A face made of β-strands poses an awkward chemical problem, because its side chains form a shallow relief that a binder has to match in both shape and polarity. The site on this DUF11 domain-containing protein from Streptomyces vietnamensis mixed small hydrophobic side chains with threonines, a histidine and positive charge, and a loop lay alongside. The starting binder was a 63-residue minibinder. All structures and binding effects here were computed, and none was tested in the laboratory.

Target sequence: MRHRFSRGLPLGGILLAGALTLAPTVGAEAHHGPGNAAAPRLSLTKIADAASVDAGSAIGYTIVVTGQGPGTVIRAALTDPLPPGAGVQWQITPSYGGPGSCALTGPAGGQSLRCSFGNLRKGARAVVHVAGTTTAASCGTYRNTATATAANHPAEQASAETTVCPAQAARTVPDASATRAGHTE

Starting binder: MKYSDKDLLKIKEKWAKDNGVDVKDLDMEVYYDKDGNGLAAIFKNDDSKELLGAVILKKYKKR

Predicted complex (target, then binder):
Amino acid sequence: MRHRFSRGLPLGGILLAGALTLAPTVGAEAHHGPGNAAAPRLSLTKIADAASVDAGSAIGYTIVVTGQGPGTVIRAALTDPLPPGAGVQWQITPSYGGPGSCALTGPAGGQSLRCSFGNLRKGARAVVHVAGTTTAASCGTYRNTATATAANHPAEQASAETTVCPAQAARTVPDASATRAGHTE
Amino acid sequence: MKYSDKDLLKIKEKWAKDNGVDVKDLDMEVYYDKDGNGLAAIFKNDDSKELLGAVILKKYKKR
């Protein structure tokens, strides 16, 4: 039978359109006060490499932390407890080469990504990718949530999810001829 | 060895096709580590620069 998948789409955030925005007229920003320099922003985004994969294929997440300005984000850091699963082992790959450093900590089954980025000026980006190997035992949903922090910005979180062994069982529908014999496998 | 611009365009084109988007709407930046492996991060090609995906680039090590 034909089965066609469109790939899953990384639909993280459907933007809620609710209201248009009303500009808060930030009209305040028309002044020369120091206030516009005192509010740095930190952006954290995360996506999965794919919405789903077959068992045995790697899963992975790309995480981007950006200093948005107007000022400098001070001592930016990231913590990401990586989702465990049977047969799943995590690595930072490719190795992290951006500002500061990243490492994995913790034993198998409890690995966490920890990064210290230092100060992020407006426009500075830290990009890190983690990959998890999987096996036939790894079917399940792997939701991964990172938290970015800084000395002068509230914490931010971002999540993404990948399913190993999606419910595309149409390719392996239960054998109709075995229905009477019990099920199996 | 780093991927040529021609190879990177092919990777971006394939990603666009696989994801049902127009390649001109994508911006791709590649981040190489010291061992030559790369991460091609794919952003929306507009002012938002929204992260849309990534492709892992294994580098052939030839000595």

In the starting model, the binder's first strand offered E29 for a salt bridge with target R125, Y31 against target V127, and D33 against the target loop residues P94 and S95. From the second strand, N37 touched target P94, L39 lay on target P94 and H129, and F43 rested on target R125. The loop residue L51 covered target I47, T62 and V64, while A54 and I56 of the third strand met target T62 and H129, respectively. Each step made two replacements in the best design so far, so neither could be judged alone.

With L39→E and L51→P in place, the binder was predicted to fall far behind the starting design. The model could not place it reliably. One leucine's contacts with target P94 and H129 were handed to a carboxylate, which is costly to bury, and the other gave way to a short, rigid ring that probably could not cover the same hydrophobic patch.

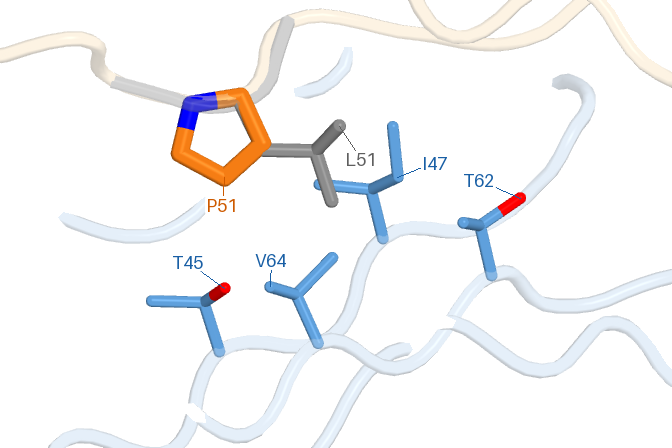
L51→P laid onto the earlier pose near target T45, I47, T62 and V64, with the old side chain gray, the new one orange and target residues blue. The close-ups each come from a single predicted structure, whose polar contacts are dashed; the text counts only contacts that most of the models share.

Introduced into the starting design, Y31→W and D33→S greatly loosened predicted binding. No dependable pose emerged. Tryptophan may have been too broad for the tyrosine's place on target V127, and serine may have been too short to reproduce the aspartate's hydrogen bond to the backbone of target S95.

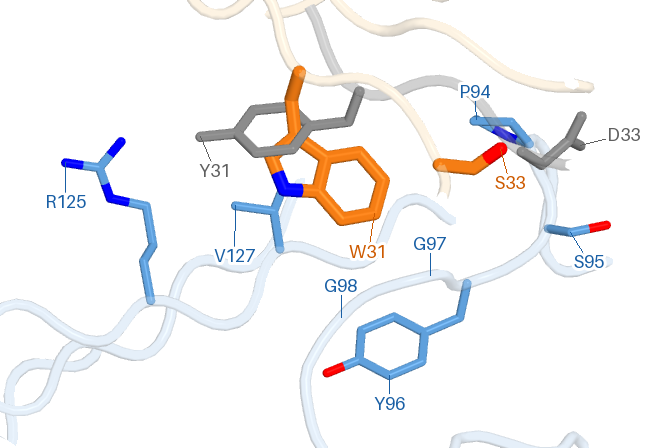
Y31→W and D33→S with target P94, S95, R125 and V127.

Next came E29→G and F43→M, and computed binding deteriorated sharply. The binder's position became uncertain. Both original residues had engaged target R125, one by charge and one by packing. Glycine cannot form the salt bridge and tends to destabilize strands, while methionine lacks a flat ring to lay against arginine.

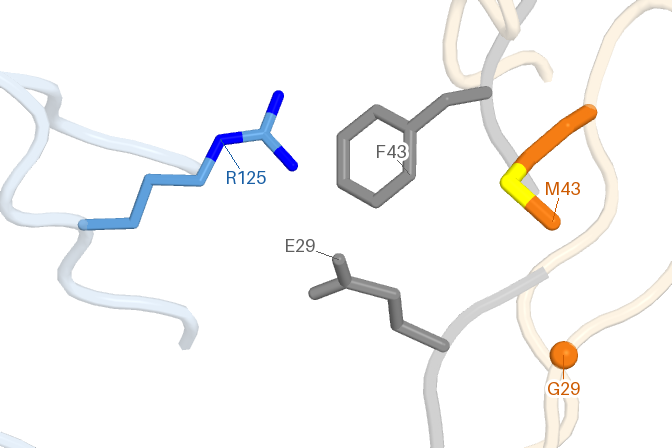
E29→G and F43→M with target R125.

Carrying L39→A and F43→L, the binder appeared in the model to bind far more weakly than the starting design. It found no settled position. Both replacements kept hydrophobic character but shed volume, which plausibly left too little surface against target P94, H129 and R125.

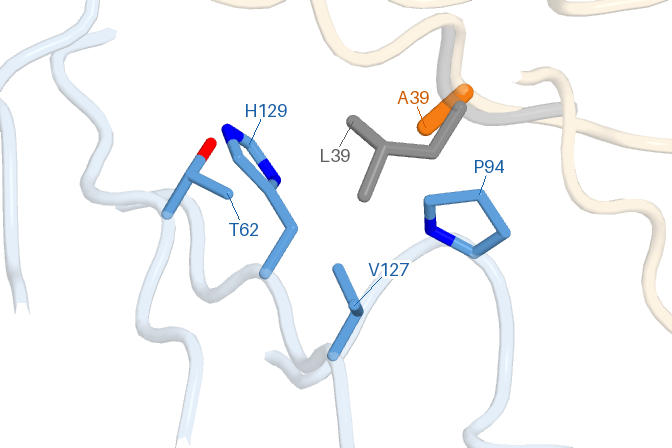
L39→A superposed on the earlier pose, with target T62, P94, V127 and H129.

The replacements L51→K and A54→P cut predicted affinity severely. The modelled complex was unreliable. Lysine brought a charge to the position facing target I47 and V64. Proline, replacing the alanine on target T62, removed a backbone NH and may have distorted the binder's third strand.

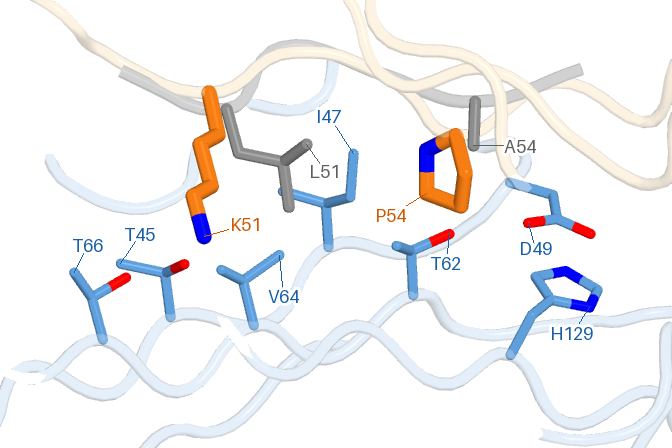
L51→K and A54→P laid onto the earlier pose, with target I47, T62 and V64.

For L39→F with A54→Y, modelled binding declined, though less steeply than in the preceding steps. The pose was again uncertain. Two aromatic rings replaced smaller groups that had fitted against target P94, H129 and T62, so crowding was a reasonable suspicion.

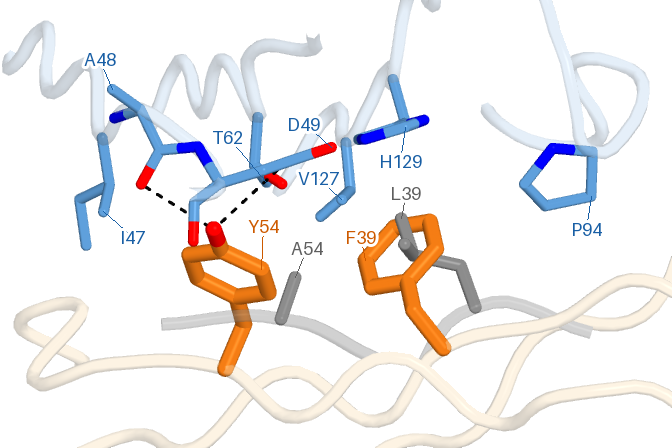
L39→F and A54→Y with target T62, P94 and H129.

With D33→P and L51→M, the binder was expected to underperform the starting design by a wide margin. No placement could be trusted. Proline had no side-chain group to hydrogen-bond with target S95, and flexible methionine may have fitted the patch around target I47 less snugly than leucine.

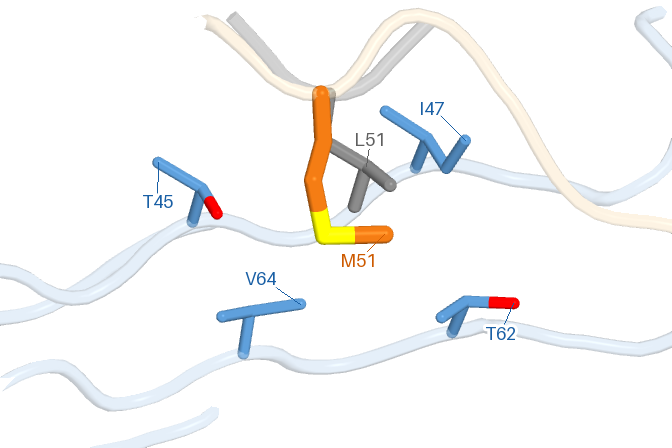
L51→M on the earlier pose, with target T45, I47, T62 and V64.

Built into the starting design, D47→E and K49→E tightened predicted binding, and this variant became the best design so far. Binder K49 had only grazed target R125, a like charge, whereas E49 formed a salt bridge with it as the pose shifted. Position 47 had no lasting target contact before or after. The charge reversal was therefore the likelier cause, and both replacements were carried forward.

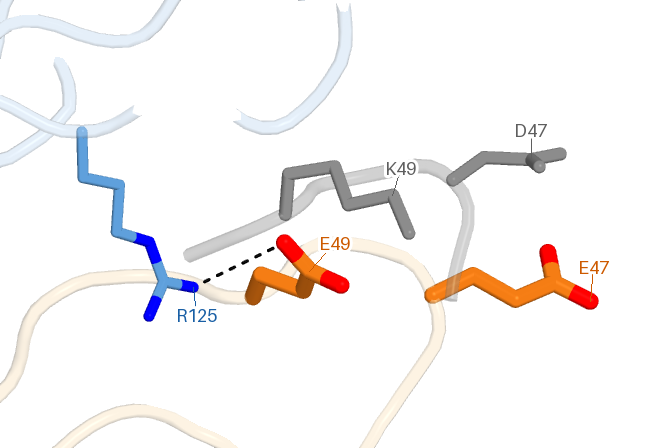
D47→E and K49→E with target R125.

After E29→Q and L39→Y, computed binding fell far below that of the best design so far. The model gave no clear arrangement. Glutamine kept the shape of glutamate but not the charge that had paired with target R125, and tyrosine may have been too bulky for the leucine's seat on target P94 and H129.

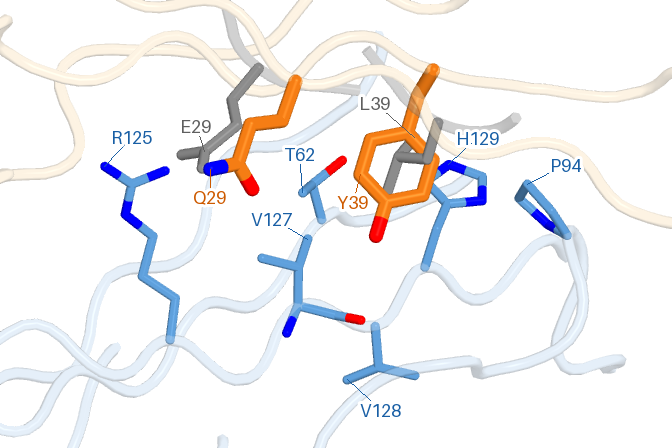
E29→Q and L39→Y with target P94, R125, V127 and H129.

With N37→Y and E50→A installed, the binder was predicted to trail the best design so far. The pose shifted, but tyrosine lay against target P94 as asparagine had, and neither residue at position 50 held a steady contact. The contacts did not explain the decline.

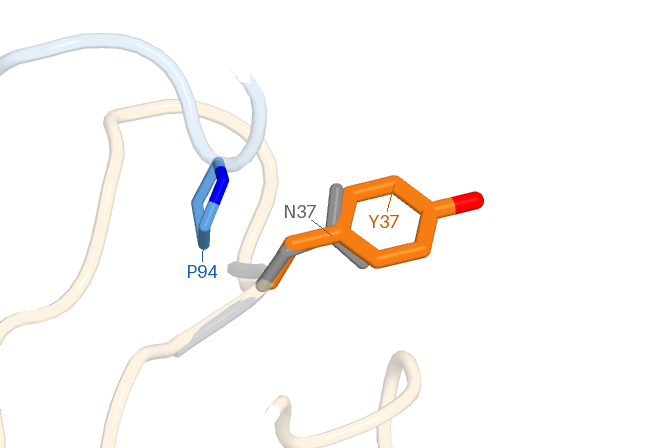
N37→Y beside target P94, with the old binder laid onto the new pose.

Engineered into the best design so far, E49→N and G53→V weakened predicted binding greatly. The binder could not be positioned with confidence. Neutral asparagine could not keep the salt bridge to target R125, and valine added a branched side chain where glycine had just brushed target I47, perhaps with no room to spare.

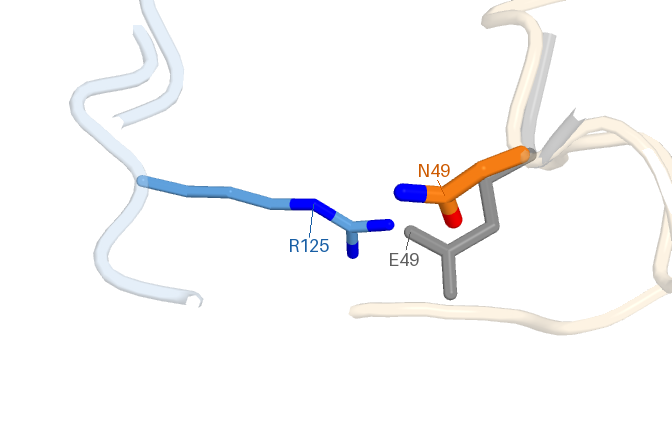
E49→N superposed on the earlier pose, with target R125.

D33→P and F43→L were then combined, and modelled binding worsened. The binder adopted a different pose. P33 still lay against target P94 and S95 but lacked the hydrogen bond, and L43 no longer held contact with target R125. These losses suggested that the aspartate's polar group and the phenylalanine's ring supplied something the substitutes could not.

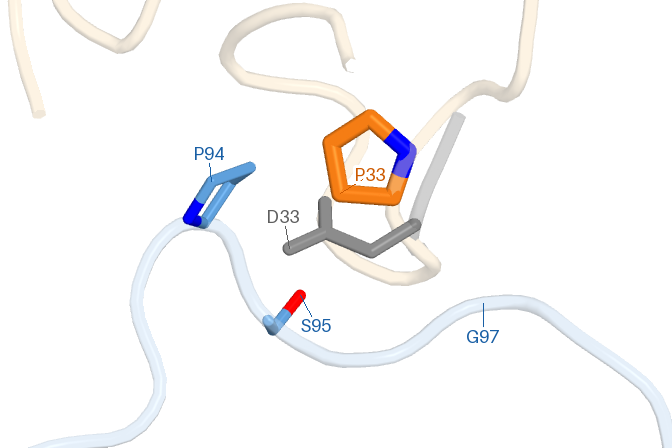
D33→P with target P94, S95 and G97, the old binder laid onto the new pose.

Bearing Y31→H and L39→Y, the binder appeared by computation to be much weaker than the best design so far. Its pose was unresolved. Histidine offered target V127 a smaller, more polar ring than tyrosine had, and position 39 again held an aromatic residue that may not have fitted.

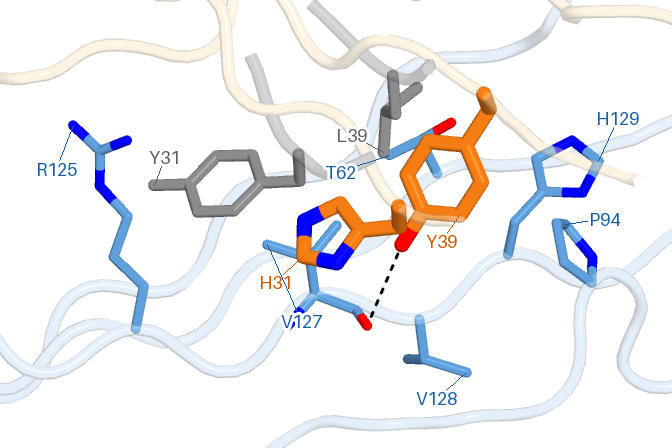
Y31→H and L39→Y with target P94, V127 and H129.

The pair A41→V and I56→L strengthened predicted binding, giving a new best design so far that retained both. V41 lightly touched target T62 and V127, where alanine had made no steady contact. I56 had by then been touching target P94 and H129, and L56 kept only H129. The pose shifted, and binder L51 gained contacts with target T45 and K46. The benefit may have come from a better seating of the whole sheet.

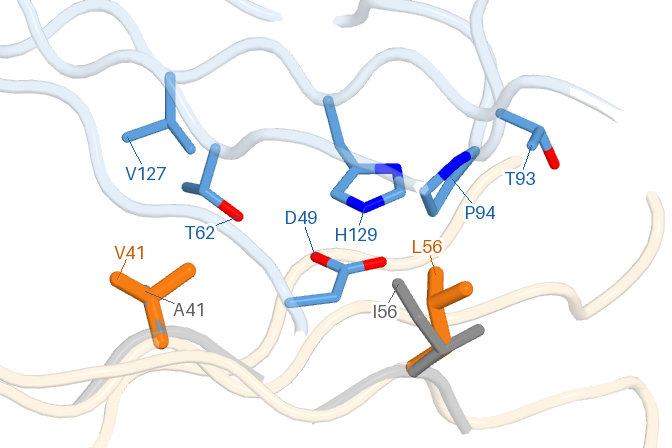
A41→V and I56→L with target T62, P94, V127 and H129, the old binder laid onto the new pose.

With Y3→R and K44→R, expected binding deteriorated markedly. No credible pose remained. Neither original residue had been in steady contact with the target, so the contacts offered no explanation, although an effect on the binder's own fold was possible.

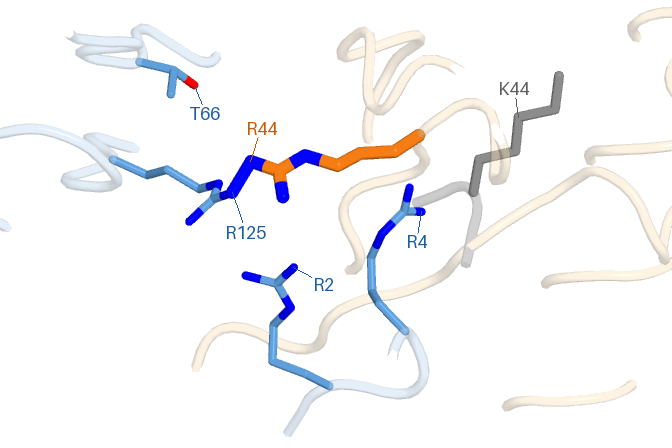
K44→R with target R2, R4, T66 and R125.

Once D33→F and L56→N were in place, the binder was predicted to lag far behind the best design so far. The model did not settle on a complex. Phenylalanine could not make the hydrogen bond to target S95, and asparagine put a polar amide where leucine had leaned on target H129. Either mismatch could have contributed.

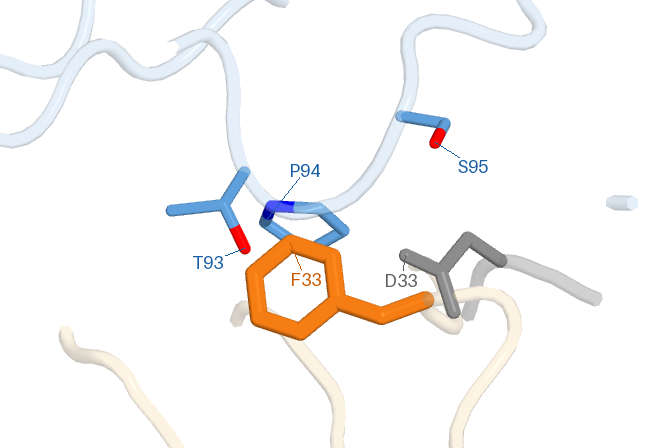
D33→F laid onto the earlier pose, with target T93, P94 and S95.

Added to the best design so far, L39→W and E47→M greatly reduced computed affinity. Tryptophan kept target P94 and H129 and also reached V127 and V128, while position 47 stayed out of steady contact. However, the pose shifted, binder D33 lost its packing and hydrogen bond with target S95, and N37 left target P94. Binder I42 gained contact with target V64, but K44 came near the like charge of target R125. The large ring seemed to have gained its own contacts at its neighbors' expense.

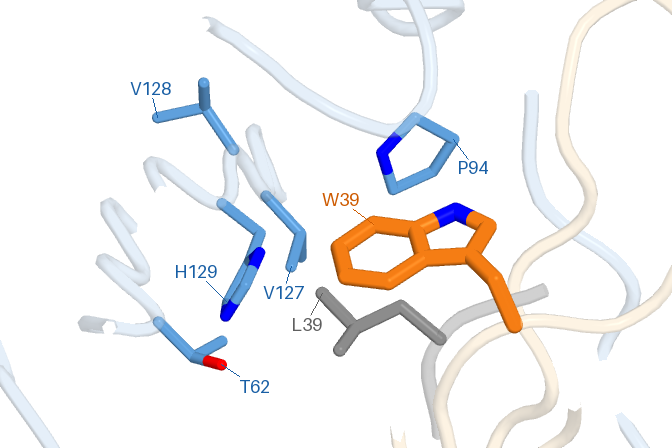
L39→W with target T62, P94, V127, V128 and H129.

Following I42→F and L51→F, predicted binding improved, and both replacements were kept. L51 had been touching target T45, K46, I47 and V64. F51 gave up K46 and reached T62, spanning a patch of methyl-bearing side chains that plausibly suited a broad ring. As the pose shifted, binder D33 gained a further hydrogen bond to target S95. Position 42 made no steady target contact in either form, though an indirect contribution could not be excluded.

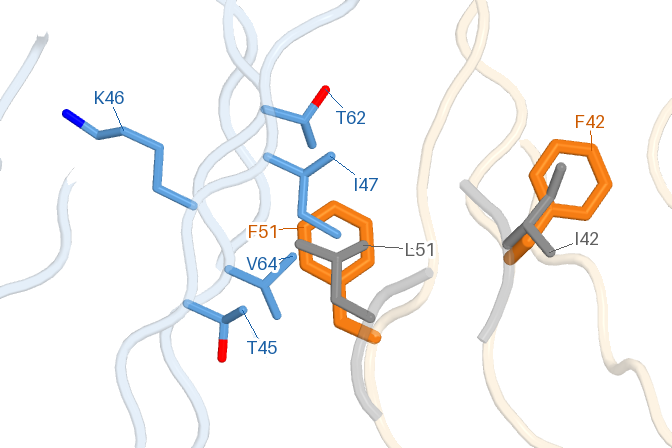
I42→F and L51→F with target T45, K46, I47, T62 and V64.

That variant was the best overall, combining A41→V, I42→F, D47→E, K49→E, L51→F and I56→L. It was predicted to bind far better than the starting design, with a confidently modelled interface.

Final binder: MKYSDKDLLKIKEKWAKDNGVDVKDLDMEVYYDKDGNGLAVFFKNDESEEFLGAVLLKKYKKR

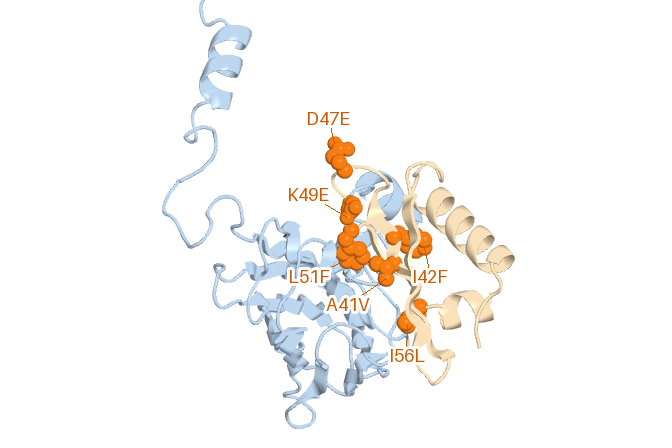
The whole final complex, with the target pale blue, the binder pale orange and the side chains that differ from the start as orange spheres.

Taken together, and allowing for the pairing of replacements, the predictions favored acidic side chains at binder positions 29 and 49 and an aromatic ring at 43, all directed at target R125. They favored phenylalanine at 51 across target T45, I47, T62 and V64, and tyrosine at 31 on target V127. At the target's P94–S95 loop, they favored a hydrogen-bonding aspartate at 33 with asparagine at 37 nearby. Between these regions, the preferred side chains were modest and aliphatic: leucines at 39 and 56 against target H129, valine at 41, and alanine at 54 on target T62.

The predictions disfavored variants that removed acidic charge near target R125, put charged or polar groups on the hydrophobic contacts, or placed proline at binder positions 33, 51 or 54. Added bulk accompanied gains at 41 and 51 but losses at 53 and 54, and every variant that replaced L39, whether with a smaller, larger or charged residue, was predicted to bind less well.